User: The target is a phage head-tail adapter protein from Bacillaceae: MWKNEYKPPRLKSSDLRIPVTFYEYEEKQGPLPGQKEKKILFECLAKIDGIWLKDMERAKQNGTLSEVTVIIRDPIGSYVPTNKHYIEINDDLYPDHYNIKHVQPDVQDRSFINIIGKLAS

The starting binder is a nanobody: QVQLVESGGGLVQPGGSLRLSCVASGFTVSDAIMNWFRQAPGKEREFVAGVFVLGGSAYYADSVKGRFTVSRDDAKNTVYLQMNSLKPEDTGVYYCKRRRTRTGGSLWGQGTQVTVSS

Predicted starting complex, target first:
Amino acid sequence: MWKNEYKPPRLKSSDLRIPVTFYEYEEKQGPLPGQKEKKILFECLAKIDGIWLKDMERAKQNGTLSEVTVIIRDPIGSYVPTNKHYIEINDDLYPDHYNIKHVQPDVQDRSFINIIGKLAS
Amino acid sequence: QVQLVESGGGLVQPGGSLRLSCVASGFTVSDAIMNWFRQAPGKEREFVAGVFVLGGSAYYADSVKGRFTVSRDDAKNTVYLQMNSLKPEDTGVYYCKRRRTRTGGSLWGQGTQVTVSS
């Protein structure tokens, strides 16, 4: 056999189909102390990946998924994800909120970043 | 009580235009990502278009990109879908949707029928 080289598919912008919201909590102005308000920082389309099948089955039963990998196009100067930020996923499978734990560049294409989010209490 | 009510559907010839409206009650439409879905007879609902919270920017399914425009009027608490260059394949019931939350399910409107036929 002359060369028959398989290359894994590269991530494309068309693979980012799920809307996500990045936000933080800030102190709410008002008469009641200790109230916090959601402040939306950034929104984009994402791919949700890296979910273990066992965790997906548990999430369907309990409505809870412990960890997600959120893949987005690198926002560069528009938004800087940090571990104080949270993620909302606009998909019925993910009714919960996630806290950013780790951000890393995509291995194959540095114009994408992978954001690891853990279930927020 | 929260609800979404769609209107503006009808019968139109290929190449024609329609504008759909989705009026929200019981919540502020600009606080949530809002979507349009459609369902052809015998098929599952499919995503059409959506509008983000910040700045009201839009995103579209490939099949409608360039022909449909979604927008939001915060003063009227309403989301619009402008449909141009309509094709028979666009026929179906069009639904407005707000995201499922932890304490509640997805919020859907009743739908409005769009029929594109010569």

Where does it sit?

Expert: Its CDR2 loop lies along the target strand from Ile40 to Leu45, while CDR3 meets the target's acidic stretch from Glu88 to Asp96. Numbering is sequential along each chain, not an antibody scheme. All structures and outcomes here are computed predictions rather than measurements. Each variant is compared with the incumbent, the best design so far.

User: What about phenylalanine 52 to valine with tyrosine 59 to histidine?

Expert: In CDR2, both rest on target Pro19 and Leu45, and Phe52 also covers Glu43 and Cys44. The calculation strongly disfavors the pair. No reliable pose emerges, perhaps because smaller side chains leave this patch poorly covered.

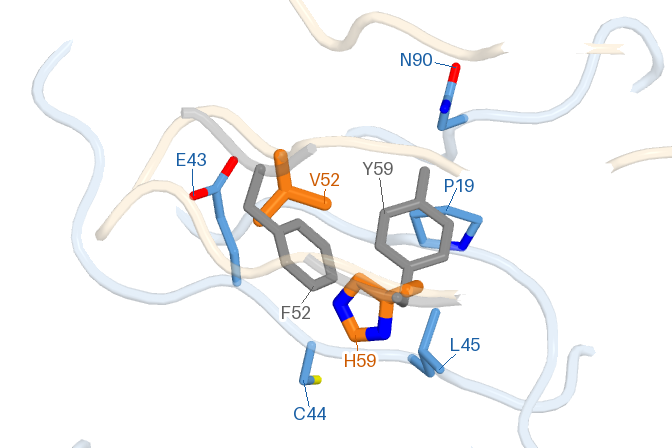
Phenylalanine 52 to valine and tyrosine 59 to histidine, overlaid on the incumbent's pose, with old side chains gray, new ones orange, and target residues, including Pro19 and Leu45, blue. Throughout, dashed lines are the polar contacts of just the one model drawn; the description keeps to bonds found in a majority of the models.

User: Isoleucine 33 to leucine, leucine 54 to tyrosine, lysine 97 to histidine and arginine 99 to tryptophan?

Expert: Ile33 in CDR1 touches target Asn90, and Leu54 touches target Ile40, Phe42 and Glu43. In CDR3, Lys97 pairs with target Asp92, and Arg99 hydrogen-bonds to the target backbone. The predicted effect is strongly negative. Placement becomes uncertain, and no single mutation can be blamed.

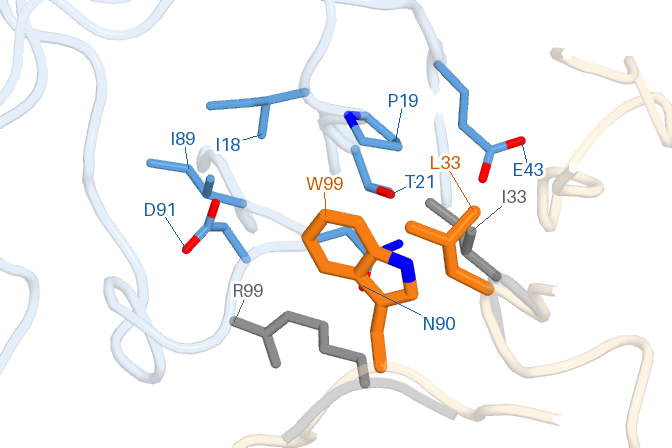
Arginine 99 to tryptophan and isoleucine 33 to leucine, overlaid near target Pro19 and Asn90.

User: Valine 53 to phenylalanine?

Expert: Val53 sits against target Ile40, its backbone bonded to Glu43. This is heavily disfavored. The ring reaches target Lys38 and Glu88, the pose shifts, and binder Leu54 loses its backbone bond to target Glu43. The bulk probably pulls CDR2 out of alignment.

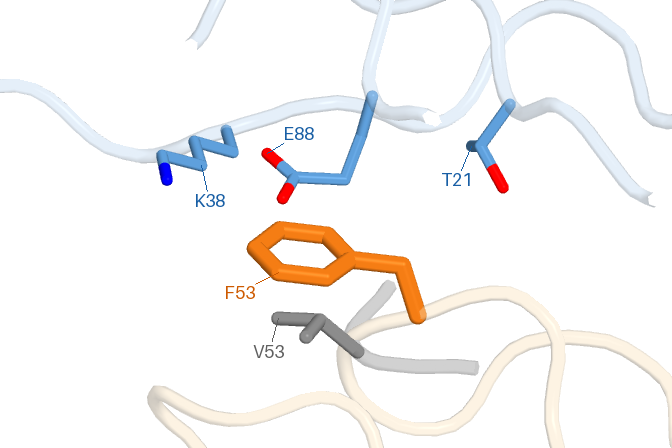
Valine 53 to phenylalanine in the new pose, beside target Lys38 and Glu88.

User: Phenylalanine 52 to asparagine with leucine 54 to alanine?

Expert: Together they cover much of the target strand from Ile40 to Leu45. The predicted effect is very negative. The model cannot place the binder confidently, plausibly for lack of hydrophobic surface.

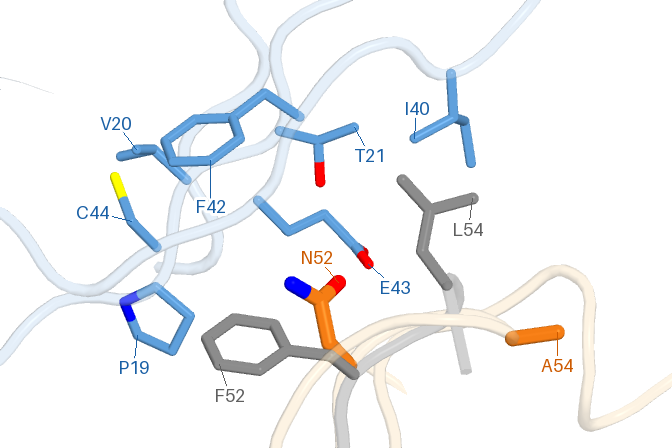
Phenylalanine 52 to asparagine and leucine 54 to alanine, overlaid near target Ile40 and Cys44.

User: Asparagine 35 to glutamine, phenylalanine 52 to tyrosine, leucine 54 to glycine and serine 106 to asparagine?

Expert: Phe52 and Leu54 cover that strand, Asn35 grazes target Asn90, and Ser106 hydrogen-bonds to target Asp92. The variant is strongly disfavored, with no dependable pose. Glycine may loosen CDR2, though its effect is not isolated.

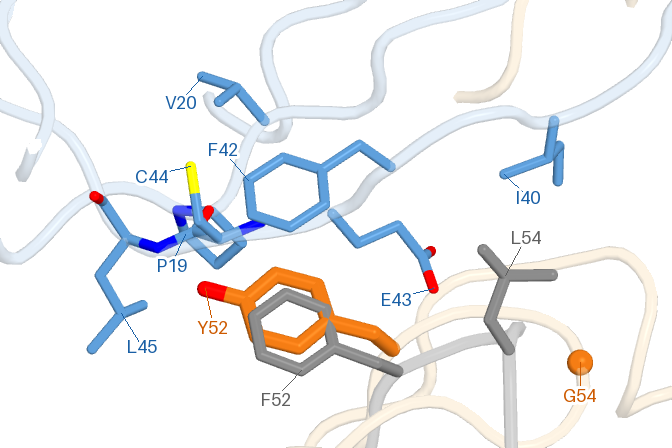
Phenylalanine 52 to tyrosine and leucine 54 to glycine, overlaid near target Ile40 and Leu45.

User: Phenylalanine 52, arginine 99 and arginine 100 all to tyrosine, plus serine 106 to histidine?

Expert: Phe52 lies on the strand, both arginines bond to the backbone of the target's acidic stretch, and Ser106 bonds to target Asp92. The calculation heavily disfavors this set and finds no convincing pose. Removing positive charge beside an acidic surface may contribute.

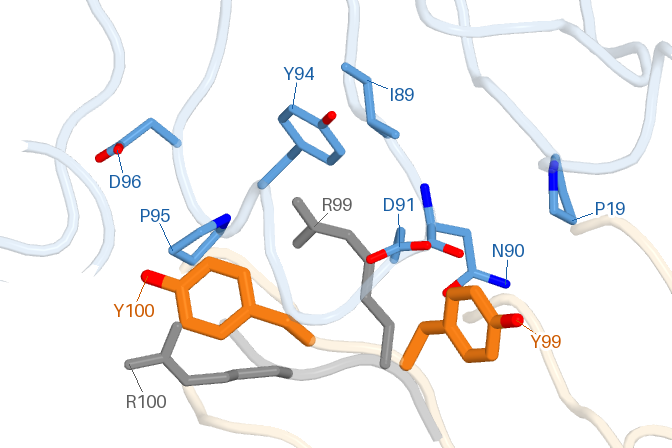
Arginines 99 and 100 to tyrosine, overlaid near target Asn90 and Pro95.

User: Isoleucine 33 to tyrosine?

Expert: Ile33 leans on target Asn90. The predicted effect is negative. Tyrosine adds hydrogen bonds to target Thr21 and Glu43, but binder Phe52, Leu54 and Arg99 lose contacts, which may outweigh the gain.

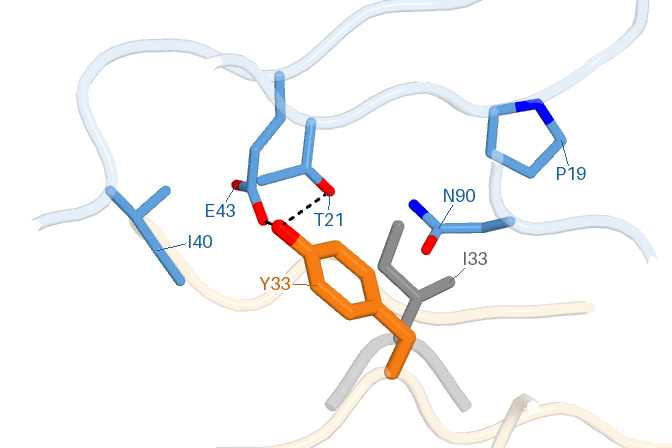
Isoleucine 33 to tyrosine, beside target Thr21, Glu43 and Asn90.

User: Phenylalanine 52 to serine alone?

Expert: The ring spans target Pro19 and Glu43 through Leu45. Its replacement is strongly disfavored, leaving no trustworthy pose. This isolates position 52, suggesting that a small polar group cannot replace the ring's packing.

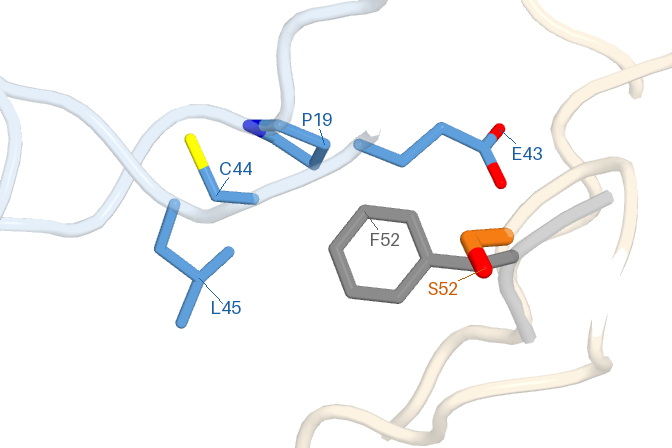
Phenylalanine 52 to serine, overlaid near target Pro19, Cys44 and Leu45.

User: Valine 53 to serine with arginine 102 to phenylalanine?

Expert: Val53 meets target Ile40 and Glu43, while Arg102 in CDR3 forms a salt bridge with target Asp96. The calculation favors this variant, which becomes the incumbent. In a shifted pose, Ser53 adds a side-chain hydrogen bond to target Glu43. Phe102 settles against target Tyr23, Lys38, Ile40 and Glu88, its backbone bonding to Glu88. Either mutation could explain the gain.

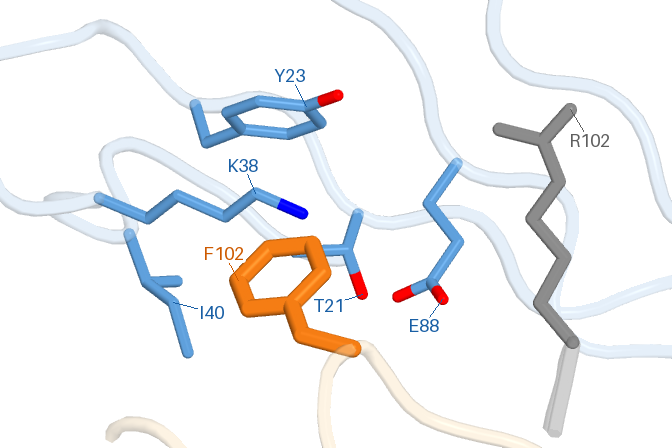
Arginine 102 to phenylalanine in the new pose, beside target Tyr23, Ile40 and Glu88.

User: Isoleucine 33 to tyrosine, phenylalanine 52 to isoleucine, leucine 54 to valine and arginine 100 to isoleucine?

Expert: Ile33 now touches target Pro19, Glu43 and Asn90, Phe52 and Leu54 line the strand, and Arg100 pairs with target Glu88. The predicted effect is sharply negative. No clear pose remains, so hydrophobicity alone seems insufficient at these positions.

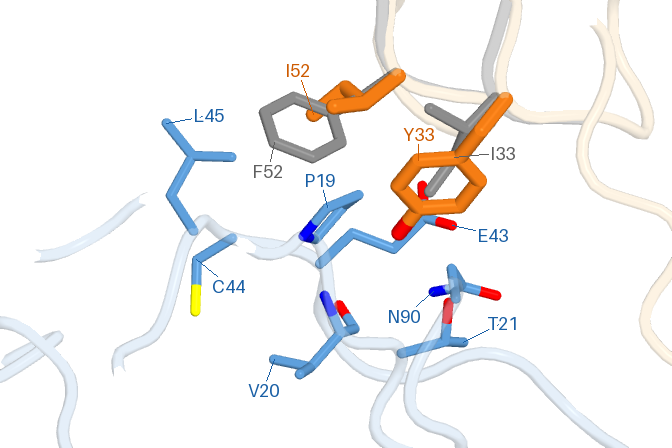
Isoleucine 33 to tyrosine and phenylalanine 52 to isoleucine, overlaid near target Pro19 and Glu43.

User: Threonine 103 to glutamate?

Expert: Thr103, in CDR3, has no consistent target contact. The predicted effect is positive, and the mutation joins the incumbent. Glu103 forms a salt bridge with target Lys38, apparently outweighing repulsion from target Glu88. Binder Phe102 also trades target Lys38 and Ile40 for Asp96 and His97.

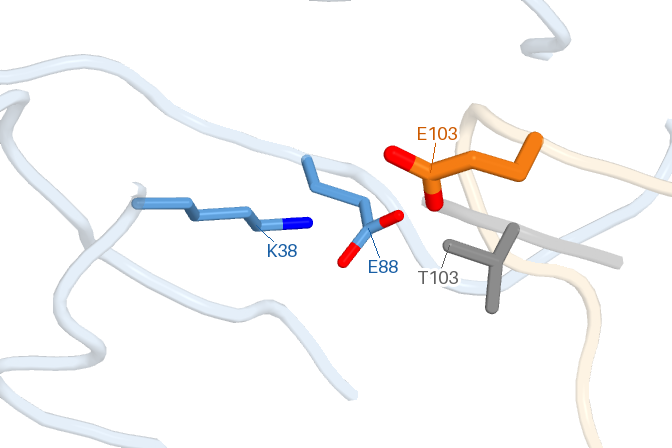
Threonine 103 to glutamate in the new pose, beside target Lys38 and Glu88.

User: Phenylalanine 52 to serine with leucine 54 to aspartate?

Expert: Phe52 covers target Glu43 through Leu45, and Leu54 rests on target Ile40. The pair is strongly disfavored and cannot be placed reliably. Losing the ring may suffice, and aspartate might also repel target Glu43.

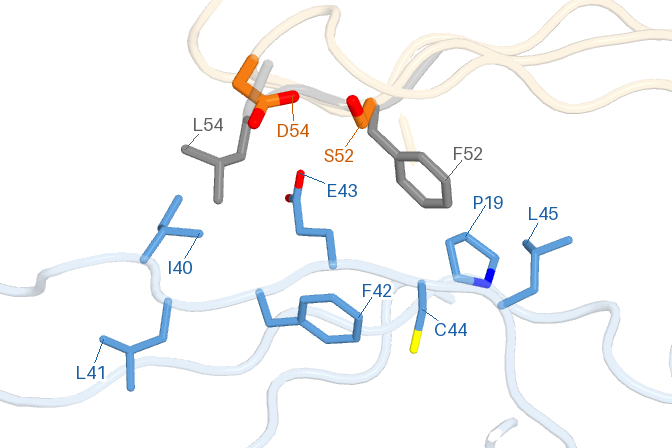
Phenylalanine 52 to serine and leucine 54 to aspartate, overlaid near target Ile40 and Glu43.

User: Arginine 100 to tryptophan with phenylalanine 102 to lysine?

Expert: Arg100 now pairs with target Asp92, and Phe102 touches target Glu88, Asp96 and His97. The calculation disfavors the change. The pose shifts and neither new residue keeps a steady contact, suggesting that this part of CDR3 loses its hold.

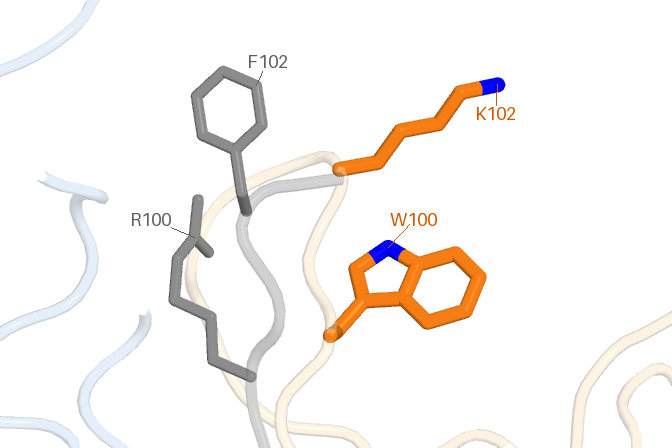
Arginine 100 to tryptophan and phenylalanine 102 to lysine, with no target residue close enough to draw.

User: Glycine 105 to serine?

Expert: Gly105 only brushes target Asp92. The predicted effect is about neutral, so the incumbent stays. Serine is just as peripheral. Binder Ser53 loses its side-chain bond to target Glu43, hinting that this bond is dispensable.

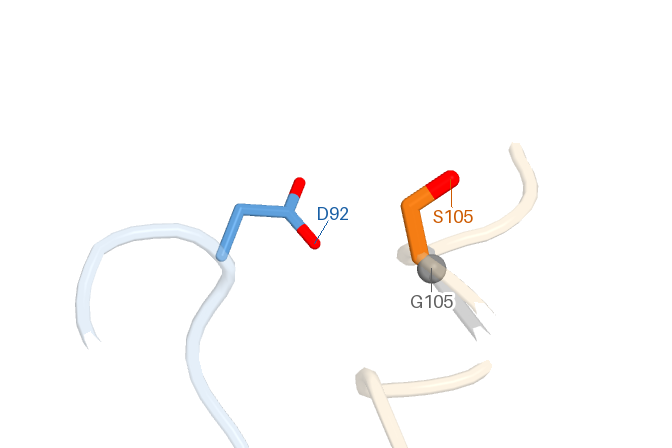
Glycine 105 to serine, beside target Asp92.

User: Arginine 99 to leucine?

Expert: Arg99 lies against target Pro19 and Asn90, bonds to the latter's backbone and pairs with Asp91. The mutation is disfavored. Leucine keeps the packing but loses the polar bonds, a likely cost in this setting, and binder Ile33 and Arg100 also change contacts.

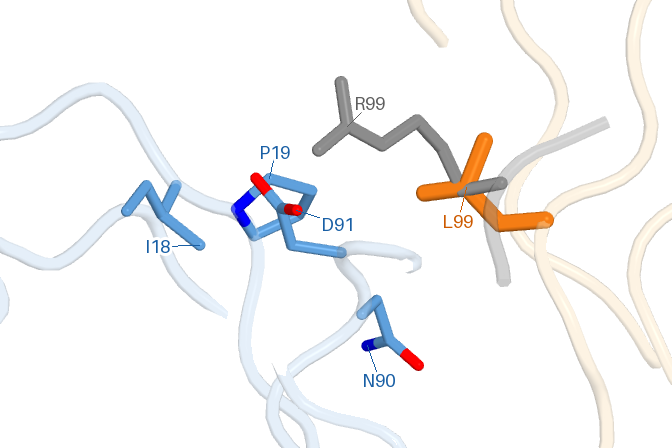
Arginine 99 to leucine, beside target Pro19, Asn90 and Asp91.

User: Serine 53 to isoleucine, leucine 54 to proline, arginine 99 to tryptophan and phenylalanine 102 to threonine?

Expert: Ser53 and Leu54 bond to target Glu43, Arg99 to target Asn90, and Phe102 to target Glu88. The predicted effect is strongly negative, without a credible pose. Proline lacks a backbone amide hydrogen and could disrupt pairing with the strand, among other possible causes.

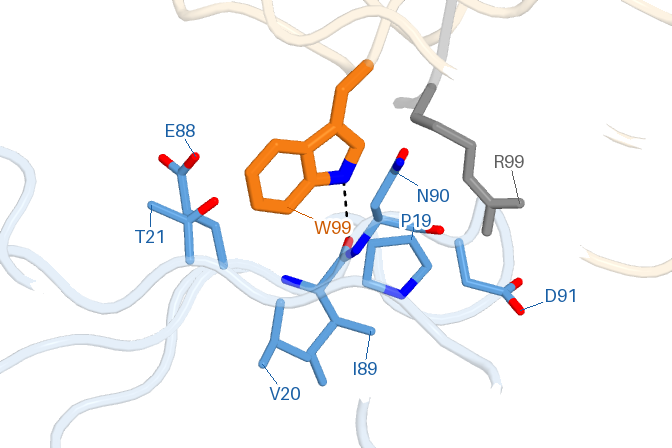
Arginine 99 to tryptophan, near target Pro19 and Asn90.

User: Tyrosine 59 to isoleucine, phenylalanine 102 to arginine, glutamate 103 to tryptophan and serine 106 to alanine?

Expert: These contact target Leu45, Glu88, Lys38 and Asp92, respectively. The calculation strongly disfavors the variant. In a different pose, Ile59 meets target Pro19 and Arg102 pairs with target Asp96, while Trp103 has no steady partner and Ala106 hardly reaches target Asp92. The lost polar links may matter.

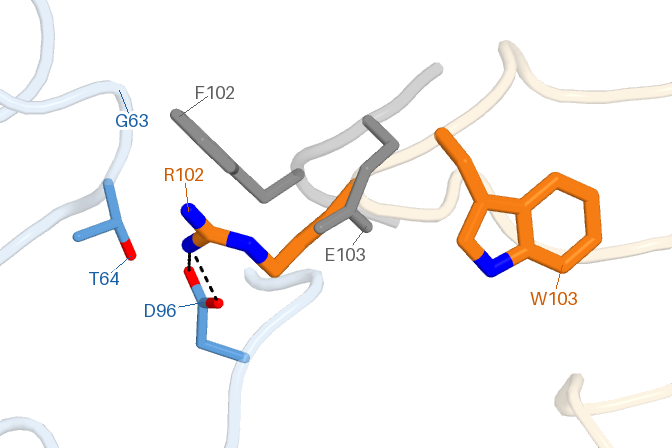
Phenylalanine 102 to arginine and glutamate 103 to tryptophan in the new pose, with target Gly63, Thr64 and Asp96.

User: Serine 53 to glycine with phenylalanine 102 to arginine?

Expert: Ser53 bonds to target Glu43, and Phe102 rests on target Glu88, Asp96 and His97. The predicted effect is very negative, and the pose becomes uncertain. A more flexible CDR2, the missing ring, or both could be responsible.

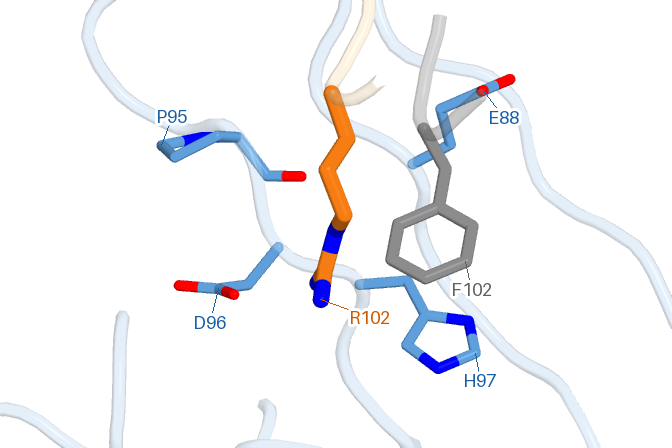
Phenylalanine 102 to arginine, overlaid near target Glu88, Asp96 and His97.

User: Alanine 32 to tyrosine, arginine 99 to leucine, arginine 100 to lysine and glycine 104 to threonine?

Expert: Ala32 and Gly104 lack steady contacts, while the arginines pair with target Asp91 and Asp92. This variant is favored by the calculation and becomes the incumbent. Leu99 rests on target Pro19 and Asn90, Lys100 bonds to the backbone of target Ile89 and Tyr94, and binder Lys97 regains its salt bridge with target Asp92. Tyr32 and Thr104 find no steady partners. Since Leu99 alone is disfavored, its companions presumably compensate, though none can be credited individually.

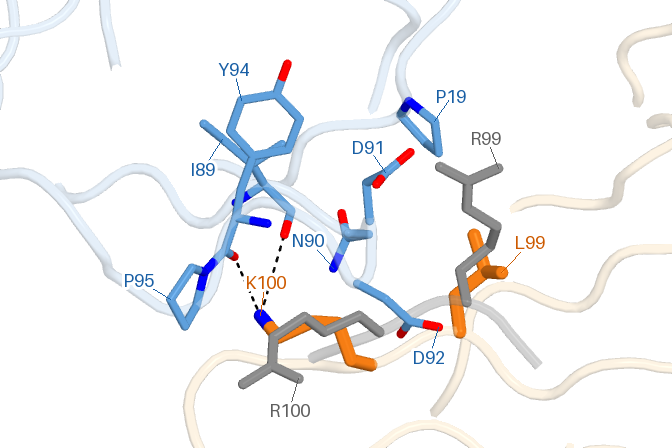
Arginine 100 to lysine and arginine 99 to leucine, beside target Pro19, Ile89, Asn90 and Tyr94.

User: Which design is best overall, and what does this target want?

Expert: The calculation strongly favors this incumbent over the start, with a confidently predicted interface. It carries Tyr32, Ser53, Leu99, Lys100, Phe102, Glu103 and Thr104: QVQLVESGGGLVQPGGSLRLSCVASGFTVSDYIMNWFRQAPGKEREFVAGVFSLGGSAYYADSVKGRFTVSRDDAKNTVYLQMNSLKPEDTGVYYCKRLKTFETGSLWGQGTQVTVSS

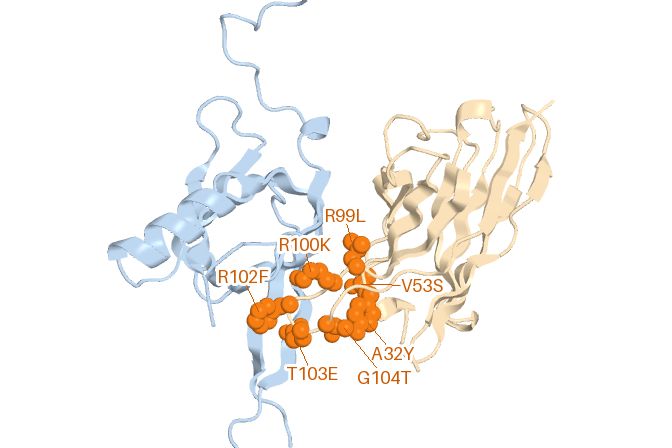
The final complex, with the target pale blue, the binder pale orange and mutated side chains as orange spheres.

In CDR2, the predictions favor phenylalanine at 52 over target Glu43 through Leu45, a compact residue at 53, and backbone bonds from 53 and 54 to target Glu43. Leu54 and Tyr59 cover target Ile40 and Leu45, though neither is tested alone. In CDR1, isoleucine at 33 is favored over tyrosine.

In CDR3, they favor hydrogen-bond donors facing the acidic stretch (Lys97, Lys100 and Ser106), an aromatic ring at 102, and a glutamate at 103 for target Lys38. Leucine at 99 is favored only alongside other mutations.

They argue against shrinking Phe52, putting a large ring at 53, or gaining side-chain contacts at the expense of neighboring packing and backbone bonds.